What a nanobody needs to hold a tryptophan-bearing loop

A tryptophan stands out in one loop of this target, a large aromatic side chain offered to whatever binds there. Around it lie a tyrosine, a methionine, several acids and a strand surface that is partly greasy. The target is a DUF2442 domain-containing protein from Chryseobacterium, and the binder is a nanobody, a single antibody domain that reaches its target mainly through three loops, CDR1, CDR2 and CDR3. No binding result given here was measured; like the structures, each one was computed by a model.

Target sequence: MKSFDIKEIIGNKGKIVFDDLSTIDISLGIENNIDNLKEDLLQVELVNGNLLDVGWNPSFDIEGYFNVCVIKDYDWMGPFYLKKCNQWNDLNELIKEAIKFNLEK
Starting nanobody: QVQLQESGGGLVQAGGSLRLSCAASGSTSSIKIWGWYRQAPGKQREFVAISFGYFLKPAGSVKGRFTISRDNAKNTVYLQMNSLEPEDTAVYYCNVQSTFGEYWGQGTQVTVSA

The predicted pose of the binder on its target:
């Protein structure tokens, strides 16, 4: 079984508040996981107080996509970082990129 | 659209407690962030507490005295305020951020007498 190692990806750069993403068997692909793809998948309080939020939008919709965002000052309407993807490998890279962006800005 | 109805404000003596409620109606599944803010006369509106998914955090100035919580079945967020001080006197506002935008309640007055 293949899954995200969220603890490794986050490391000491944040505190995991909620994590359903690490429970998903990504070897099954997007379509076979659609019932697990909801708007709240991963929420992390990053070391500088910003929030990492990952979800699939619209929930349970094969035409949806992952949103990877960093929220500064609790301003979800104007995120500090926002990128989208619809593939597992791209999601892994976007999460790492979002954390790097948060630390460098 | 989201509509907010606040309740629970009033007059209380210092050291007392109040519980504020903010009930949401309308497109409540679209709400991403719930917040409590307050504004004392002549001051800027300031952050009090936030609920973002599973993240619940009071502002540092009220940590240990105020607790934010949520009842998803009732689409309601609460602010439990303990050990109230006269400095907590303000109009308290509920705020939500949703996919449709940002919404504010009308505010509820909290007055803490010495």
């Amino acid at each position: 079984m293949k899954s995200f190692d969220i603890k490794e990806i986050i490391g000491n750069k944040g505190k995991i508040v909620f994590d359903d993403l690490s429970t998903i068997d990504i070897s099954l692909g997007i379509e076979n996981n659609i019932d697990n793809l909801k708007e709240d998948l991963l929420q992390v309080e990053l070391v500088n107080g910003n929030l990492l939020d990952v979800g699939w939008n619209p929930s349970f919709d094969i035409e949806g996509y992952f949103n990877v965002c960093v929220i500064k000052d609790y301003d979800w309407m104007g995120p500090f970082y926002l990128k989208k993807c619809n593939q597992w490998n791209d999601l892994n890279e976007l999460i790492k990129e979002a954390i790097k962006f948060n630390l460098e800005k | 659209q989201v509509q907010l109805q606040e309740s629970g404000g009033g007059l209380v003596q210092a050291g007392g407690s109040l519980r504020l409620s903010c009930a949401a109606s309308g497109s409540t599944s679209s709400i991403k962030i719930w917040g409590w803010y307050r504004q004392a006369p002549g001051k800027q509106r300031e952050f009090v507490a936030i609920s973002f998914g599973y993240f619940l955090k009071p502002a540092g100035s009220v940590k240990g005295r105020f607790t934010i919580s949520r009842d998803n079945a009732k689409n309601t967020v609460y602010l439990q305020m303990n050990s109230l001080e006269p400095e907590d006197t303000a109009v308290y506002y509920c705020n939500v951020q949703s996919t449709f935008g940002e919404y504010w309640g009308q505010g509820t007055q909290v007055t803490v007498s010495a």

Residues are numbered straight along each chain as shown. The tryptophan is the target's Trp76. In the starting model, the binder's Lys32 and Ile33 (CDR1), Phe52 (CDR2) and Thr99 (CDR3) all lie against it. Gln97 (CDR3) uses its side chain to hydrogen-bond the target's backbone at Tyr74, Trp76 and Met77. Phe47 and Ile50 rest on Tyr74. Further along CDR2, Tyr54 covers Phe18, Phe55 sits among Val17, Glu45, Leu51 and Tyr74, and Lys57 forms a salt bridge with Glu45. This is the first baseline, and each round asks what happens when part of it changes.

Round 1. Problem: Two CDR2 mutations arrive together, Phe52→His and Tyr54→Phe. Phe52 touches the target's Leu51, Asp53, Ile71 and Trp76; Tyr54 packs on Phe18, while its backbone hydrogen-bonds Gln43. What does the pair do?
Solution: It is predicted to diminish binding by a wide margin, so the baseline stands. The model finds no dependable placement for the new side chains. Histidine is more polar than phenylalanine and may suit the greasy part of this surface less well, but the pair cannot be split into separate effects.

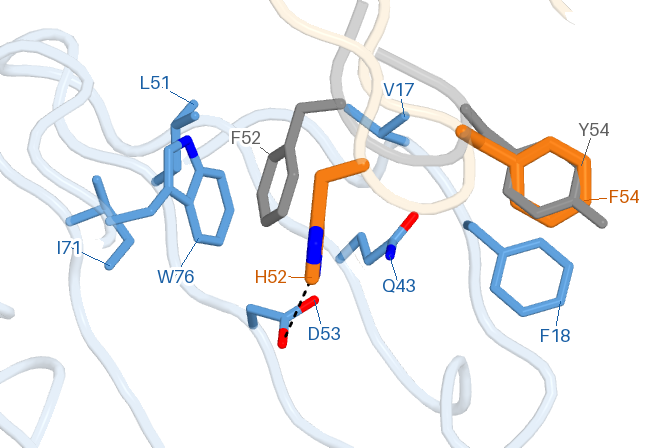
Phe52→His and Tyr54→Phe, with the old side chains gray, the new ones orange and target residues including Phe18, Leu51, Asp53 and Trp76 blue. The close-ups each come from a single predicted structure, whose polar contacts are dashed; a bond that most other predictions lack is treated as absent in the text.

Round 2. Problem: Gly53, at the tip of CDR2, has no side chain and only grazes the target's Gln43. What does Gly53→Lys add?
Solution: Predicted binding stays about level, and the baseline keeps its glycine. Yet the contacts multiply: Lys53 forms salt bridges with Asp40 and Asp53, hydrogen-bonds the backbone of Glu39, and lies against Asp40, Gln43 and Asp53. Perhaps the cost of holding a long, flexible side chain in place cancels the gain. A longer contact list is not in itself a better binder.

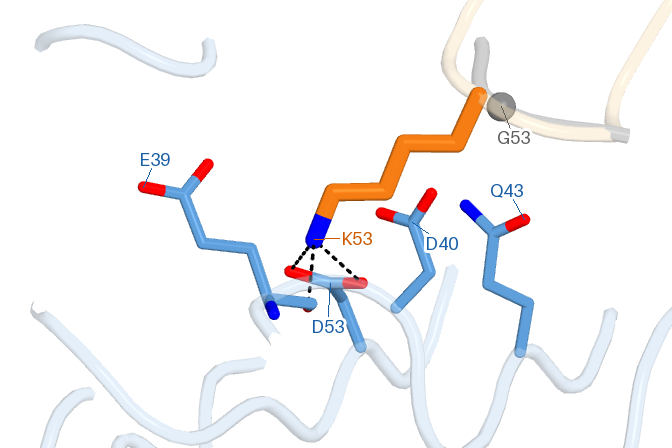
Gly53→Lys near the target's Glu39, Asp40, Gln43 and Asp53.

Round 3. Problem: Phe52 still spans Leu51, Asp53, Ile71 and Trp76. Phe52→Tyr keeps the ring and adds a hydroxyl. Does the site accept it?
Solution: The mutation is predicted to diminish binding, and Phe52 stays. The tyrosine has no reliably modelled position, so its contacts cannot be read. A likely reason is that the added polar group sits poorly on a partly nonpolar surface.

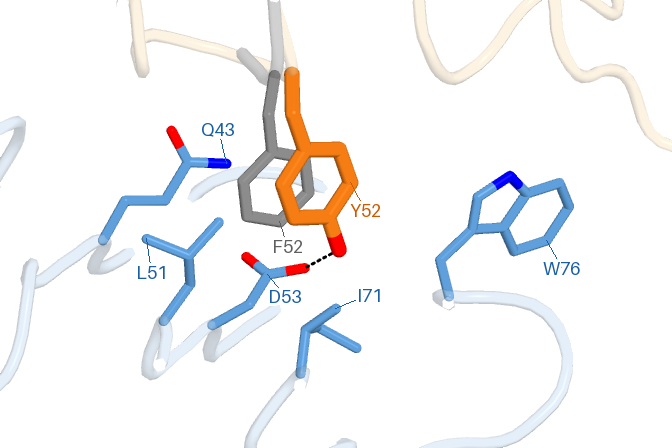
Phe52→Tyr beside the target's Gln43, Leu51, Asp53, Ile71 and Trp76.

Round 4. Problem: Tyr54→Arg replaces the ring on Phe18 with a long positive side chain, while Ser98→Asp puts a negative charge in CDR3, where the serine only brushes Trp76 and Met77. How does the combination fare?
Solution: It is predicted to diminish binding, and neither mutation is kept. The model does not settle on a pose for either residue. Arginine cannot replace tyrosine's aromatic face over Phe18, which may be part of the loss, but the share owed to Asp98 is unknown.

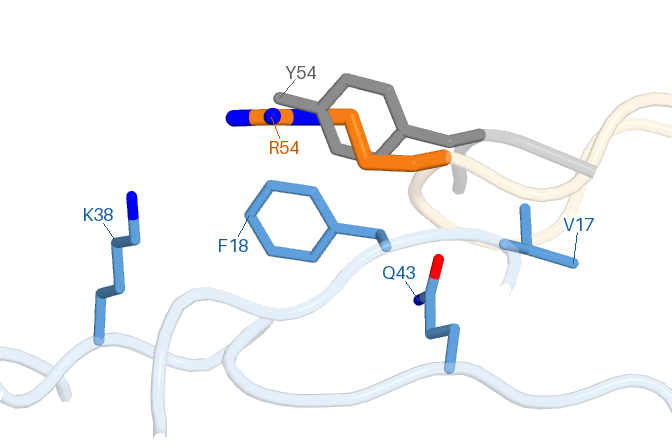
Tyr54→Arg, with the target's Val17, Phe18, Lys38 and Gln43.

Round 5. Problem: Lys32 in CDR1 lies along Trp76. Lys32→Asn leaves a shorter, uncharged side chain. What is lost?
Solution: A great deal, by the model's account: the mutation is predicted to diminish binding strongly, and Lys32 remains in the baseline. Asn32 has no trustworthy placement. The probable reason is the missing positive charge, since the target's Glu39, Asp40 and Asp53 make this side of the site acidic.

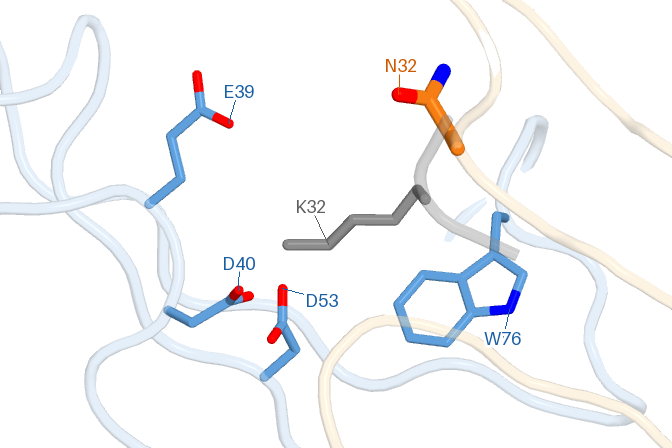
Lys32→Asn near the target's Glu39, Asp40, Asp53 and Trp76.

Round 6. Problem: Position 52 comes up again, with the phenylalanine still on Leu51, Asp53, Ile71 and Trp76. Phe52→Leu gives up the ring but stays nonpolar. Is the ring needed?
Solution: Apparently not. The mutation is predicted to boost binding, and Leu52 enters the baseline. It makes fewer contacts, packing on Gln43 and Asp53 only. A smaller greasy side chain may simply fit this spot more easily than a bulky ring.

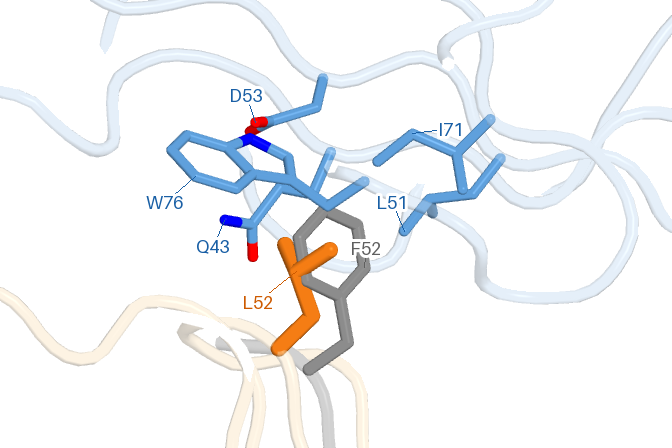
Phe52→Leu among the target's Gln43, Leu51, Asp53, Ile71 and Trp76.

Round 7. Problem: In the new baseline, Lys32 forms salt bridges with Asp40 and Asp53 as well as packing on Trp76, and Tyr54 touches Asp40 as well as Phe18. What follows from Lys32→Met together with Tyr54→Ser?
Solution: The pair is predicted to diminish binding sharply, and both original residues stay. No firm pose emerges for either replacement. Methionine has length but no charge for the acids, and serine has no ring for Phe18; either loss could matter, and the round does not say which weighs more.

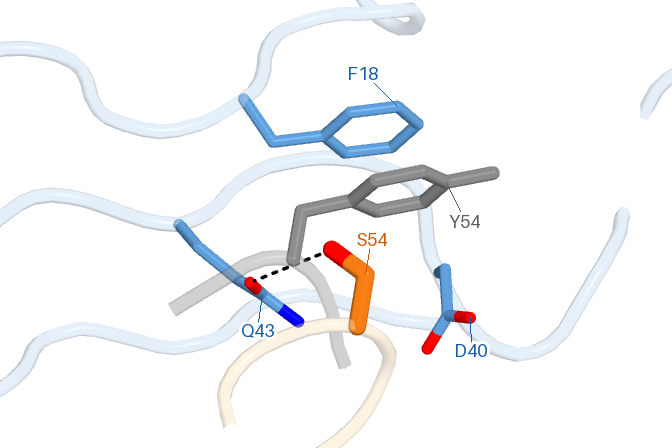
Tyr54→Ser, with the target's Phe18, Asp40 and Gln43.

Round 8. Problem: Gly53→Tyr puts a large ring where glycine skims Asp40 and Gln43. Phe55→Val trims a side chain that packs on Val17, Glu45 and Leu51. Can bulk move from one position to the other?
Solution: The exchange is predicted to diminish binding by a large amount, so Gly53 and Phe55 are retained. The new side chains are not placed with any confidence. Valine is short and may leave the strand surface less well covered, though the tyrosine could equally be responsible.

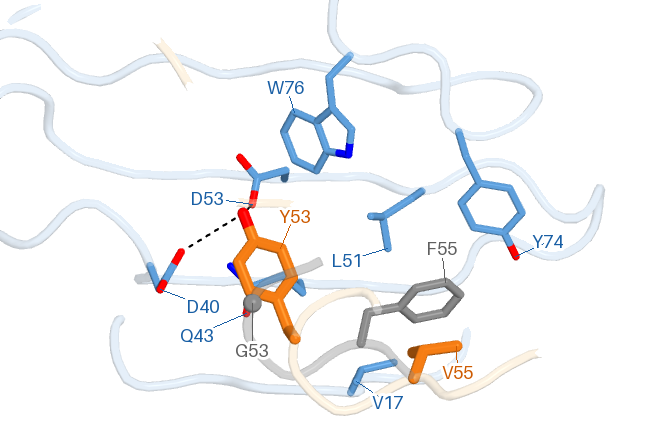
Gly53→Tyr and Phe55→Val near the target's Val17, Asp40, Gln43, Leu51 and Tyr74.

Round 9. Problem: Two lysines become tyrosines. Lys32 bridges Asp40 and Asp53 and covers Trp76; Lys57 bridges Glu45. Can Lys32→Tyr and Lys57→Tyr make up for charge with aromatic surface?
Solution: The double change is predicted to diminish binding heavily, and both lysines stay. Neither tyrosine has a dependable position. The simplest inference is that an uncharged ring cannot replace a positive charge facing acids, though the two sites are not tested apart.

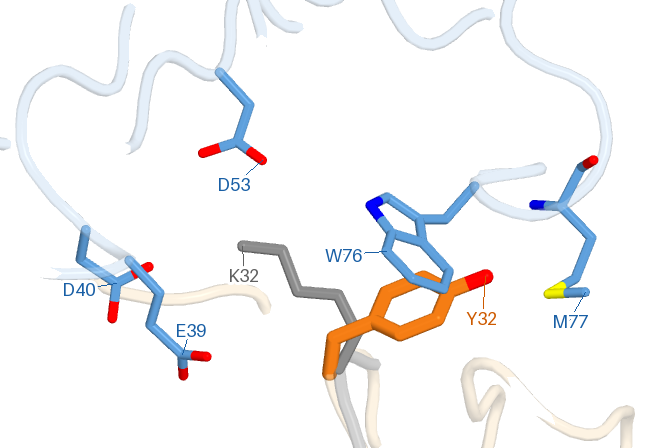
Lys32→Tyr laid onto the earlier design's pose, near the target's Glu39, Asp40, Asp53 and Trp76.

Round 10. Problem: Gly53→Ser is about the smallest polar step away from glycine, at a place that makes only glancing contact with Asp40 and Gln43. Does so small a change register?
Solution: It does. The mutation is predicted to diminish binding strongly, and glycine stays. With no settled pose for Ser53, the contacts do not explain the size of the drop. Glycine's unusual backbone freedom may matter in this loop; the lysine tried earlier could have offset such a cost with its charge contacts.

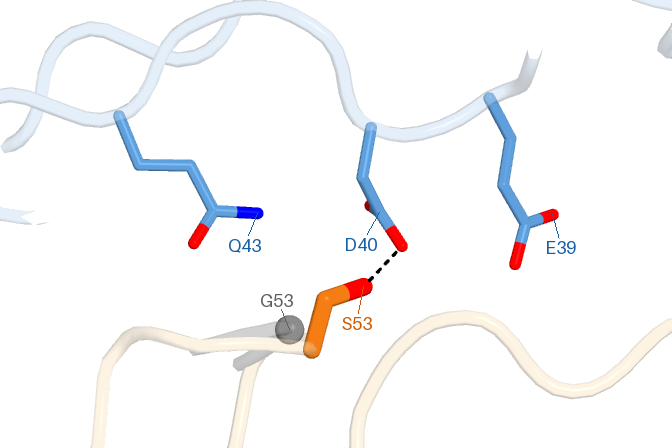
Gly53→Ser beside the target's Glu39, Asp40 and Gln43.

Round 11. Problem: Leu52 packs on Gln43 and Asp53. Leu52→Ser is smaller still, and polar. Is small size enough at this position?
Solution: No: the mutation is predicted to diminish binding by a wide margin, and Leu52 holds its place. The serine is not confidently positioned. It probably offers too little nonpolar surface to do leucine's job.

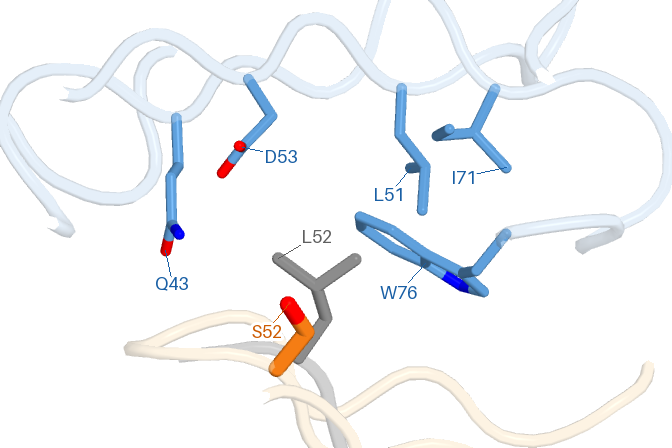
Leu52→Ser, with the target's Gln43, Leu51, Asp53, Ile71 and Trp76.

Round 12. Problem: Ser98 in CDR3 comes close to Trp76 and Met77 without really engaging them. Could Ser98→Phe turn that nearness into aromatic contact?
Solution: The mutation is predicted to diminish binding, and the serine remains. Phe98 finds no lasting contact with the target. Nearby, Gln97 loses its hydrogen bond to the backbone of Tyr74, while Lys32 gains one to the backbone of Glu39. The bulky ring may disturb its neighbour Gln97 without earning anything itself.

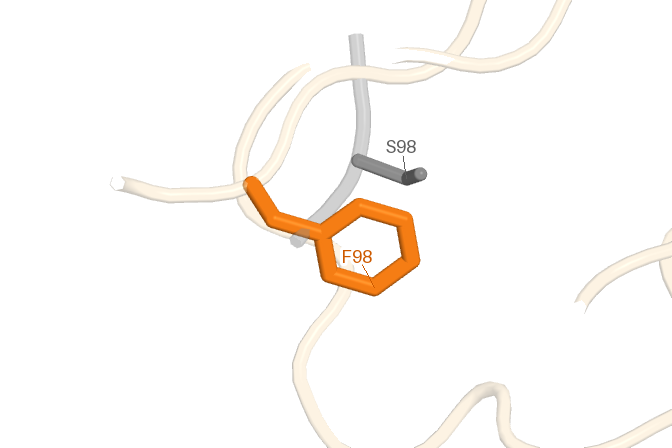
Ser98→Phe in CDR3, with no target residue close enough to be drawn.

Round 13. Problem: Leu52→Pro keeps a nonpolar side chain where leucine rests on Gln43 and Asp53, but proline stiffens the backbone. Is greasiness sufficient?
Solution: The mutation is predicted to diminish binding severely, and leucine is kept. Pro52 has no reliable pose. Proline's rigid ring probably does not suit the shape this loop needs, so backbone freedom seems to count here alongside polarity.

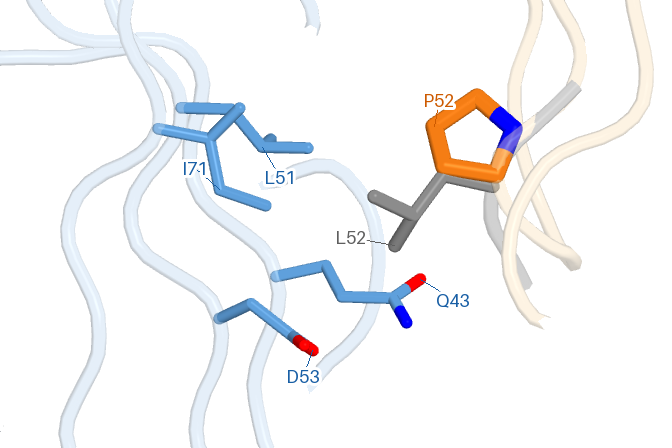
Leu52→Pro laid onto the earlier design's pose, near the target's Gln43, Leu51, Asp53 and Ile71.

Round 14. Problem: Lys32 has salt bridges to Asp40 and Asp53 and packs on Trp76. Lys32→Arg keeps the charge but carries it on a larger, flat group. Does the difference matter?
Solution: The mutation is predicted to boost binding, and Arg32 joins Leu52 in the baseline. It keeps every contact the lysine had and adds a salt bridge with Glu39, while Gln97 now packs on Trp76 too. Arginine's broader charged group may serve several acids at once.

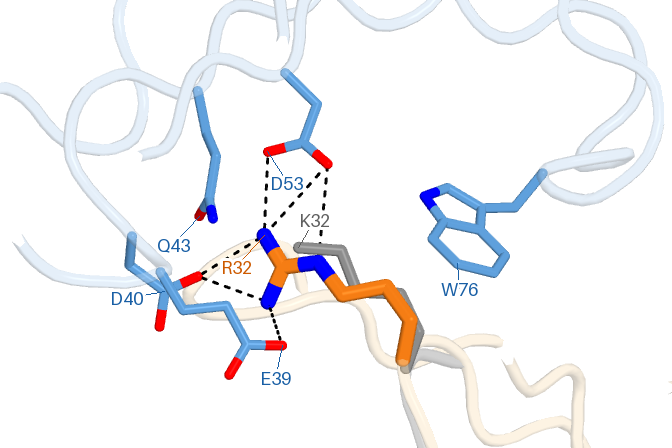
Lys32→Arg among the target's Glu39, Asp40, Gln43, Asp53 and Trp76.

Round 15. Problem: Tyr54 packs on Phe18 and Asp40, and its backbone hydrogen-bonds Gln43. What does Tyr54→Asp do, tested alone?
Solution: It is predicted to diminish binding greatly, and Tyr54 stays. The aspartate has no well-defined placement. It lacks an aromatic surface for Phe18 and brings a negative charge close to the target's own Asp40, a poor match on both counts.

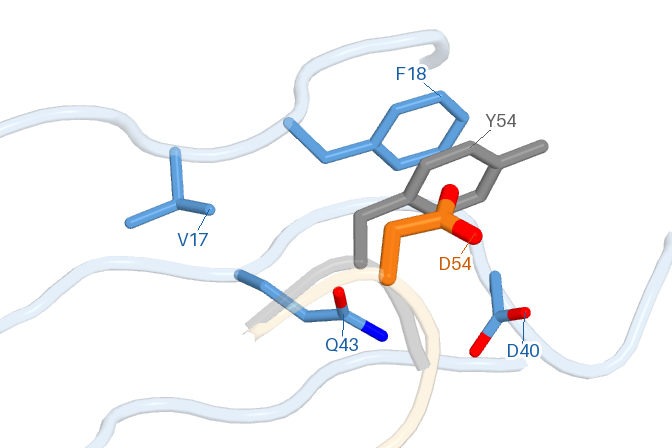
Tyr54→Asp laid onto the earlier design's pose, near the target's Val17, Phe18, Asp40 and Gln43.

Round 16. Problem: Gly101, late in CDR3, just reaches Met77. Does Gly101→His build a useful contact there?
Solution: The mutation is predicted to diminish binding, and the glycine is kept. His101 makes no stable contact with the target, and Gln97 loses its packing on Met77. The added bulk may crowd this end of the loop.

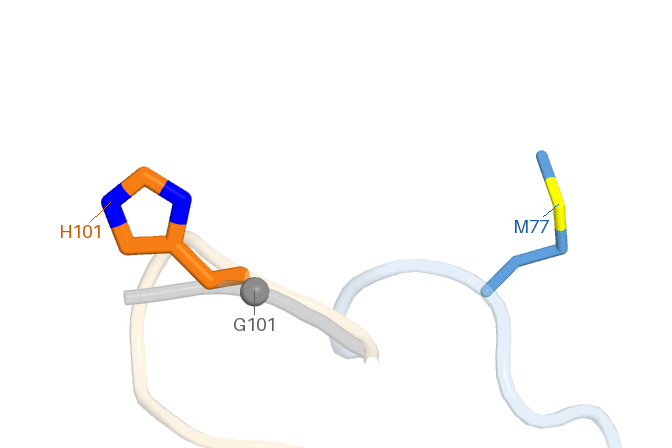
Gly101→His near the target's Met77.

Round 17. Problem: Arg32 now bridges Glu39, Asp40 and Asp53 and lies on Trp76. Arg32→Ile keeps a fair-sized side chain but removes the charge. Can greasy contact with the tryptophan suffice?
Solution: It seems not. The mutation is predicted to diminish binding by a large margin, and Arg32 stays. Ile32 is not placed with confidence. Isoleucine has nothing to pair with three acids, which is the likely reason.

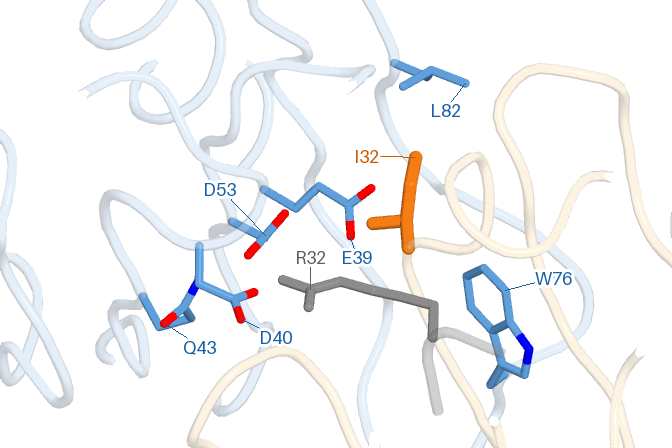
Arg32→Ile with the target's Glu39, Asp40, Asp53, Trp76 and Leu82.

Round 18. Problem: Two glycines change at once, Gly53→Gln beside Asp40 and Gln43, and Gly101→Asp beside Met77. Both originals make only marginal contact. What happens around them?
Solution: The pair is predicted to diminish binding strongly, and both glycines remain. Gln53 does pack on Asp40, while Asp101 still only grazes Met77. Ile50 and Leu52 gain contact with Trp76, and Thr99 gains a hydrogen bond to Asn57. Against that, Arg32 loses its packing on Trp76 and its bridge to Glu39, and Leu52 loses Asp53. Weakening Arg32's hold may outweigh the gains, but the two mutations cannot be judged separately.

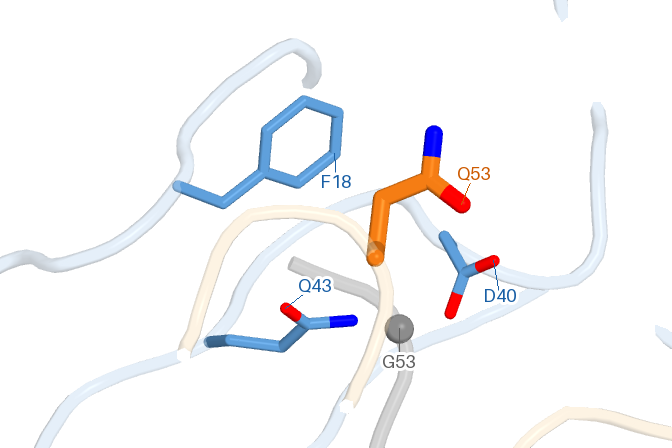
Gly53→Gln near the target's Phe18, Asp40 and Gln43.

Round 19. Problem: Two nonpolar residues become methionine. Ile33 packs on Trp76; Phe55 packs on Val17, Glu45 and Leu51. What do Ile33→Met and Phe55→Met do together?
Solution: They are predicted to boost binding, and both enter the baseline. Met33 reaches Ile71 and Tyr74 as well as Trp76. Met55 touches Val17, Gln43, Val44 and Leu51, giving up Glu45, which Lys57 now packs on; Leu52 loses Gln43. Methionine's long, flexible, nonpolar side chain may fit uneven greasy surfaces well, but neither mutation can claim the gain alone.

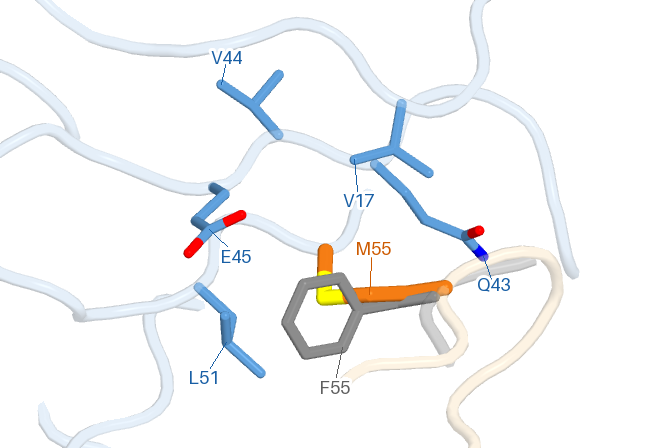
Phe55→Met among the target's Val17, Gln43, Val44, Glu45 and Leu51.

The last baseline is the best design overall. It carries Lys32→Arg, Ile33→Met, Phe52→Leu and Phe55→Met, and is predicted to bind far better than the starting nanobody, with a confidently modelled interface.

Final nanobody: QVQLQESGGGLVQAGGSLRLSCAASGSTSSIRMWGWYRQAPGKQREFVAISLGYMLKPAGSVKGRFTISRDNAKNTVYLQMNSLEPEDTAVYYCNVQSTFGEYWGQGTQVTVSA

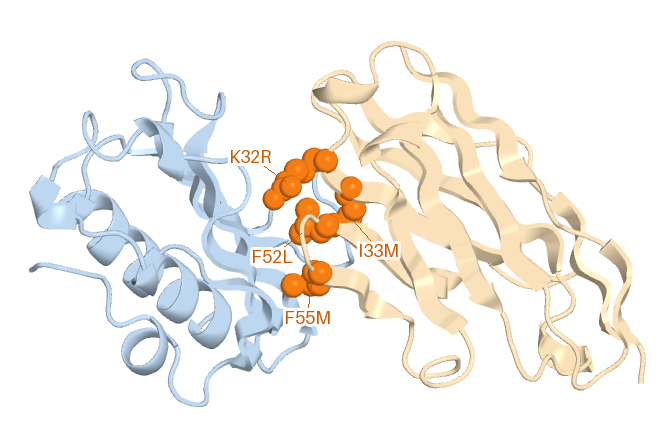
The whole final complex, target pale blue and nanobody pale orange, with the side chains that differ from the start shown as orange spheres.

What does this target want from a binder? At position 32 the predictions favor a positive charge, arginine over lysine, facing Glu39, Asp40 and Asp53 beside Trp76; every uncharged replacement fares far worse, though two were tested alongside other mutations. Position 52 favors leucine: aromatic, polar and rigid alternatives all do less well. Tyrosine is favored at 54, over Phe18, though only aspartate was tested there alone. Methionine at 33 and 55 looks favorable as a pair, with the credit unshared. Lys57, facing Glu45, is best kept, on the thinner evidence of one double change.

The predictions also favor restraint. Glycine at 53 is matched only by lysine, and that in an earlier baseline. Bulk at 98 or 101 brings no steady contact and seems to disturb Gln97, whose side chain holds the backbone of the Trp76 loop. Phe47, Ile50 and Gln97 itself were never varied, so their value is inferred from their contacts alone.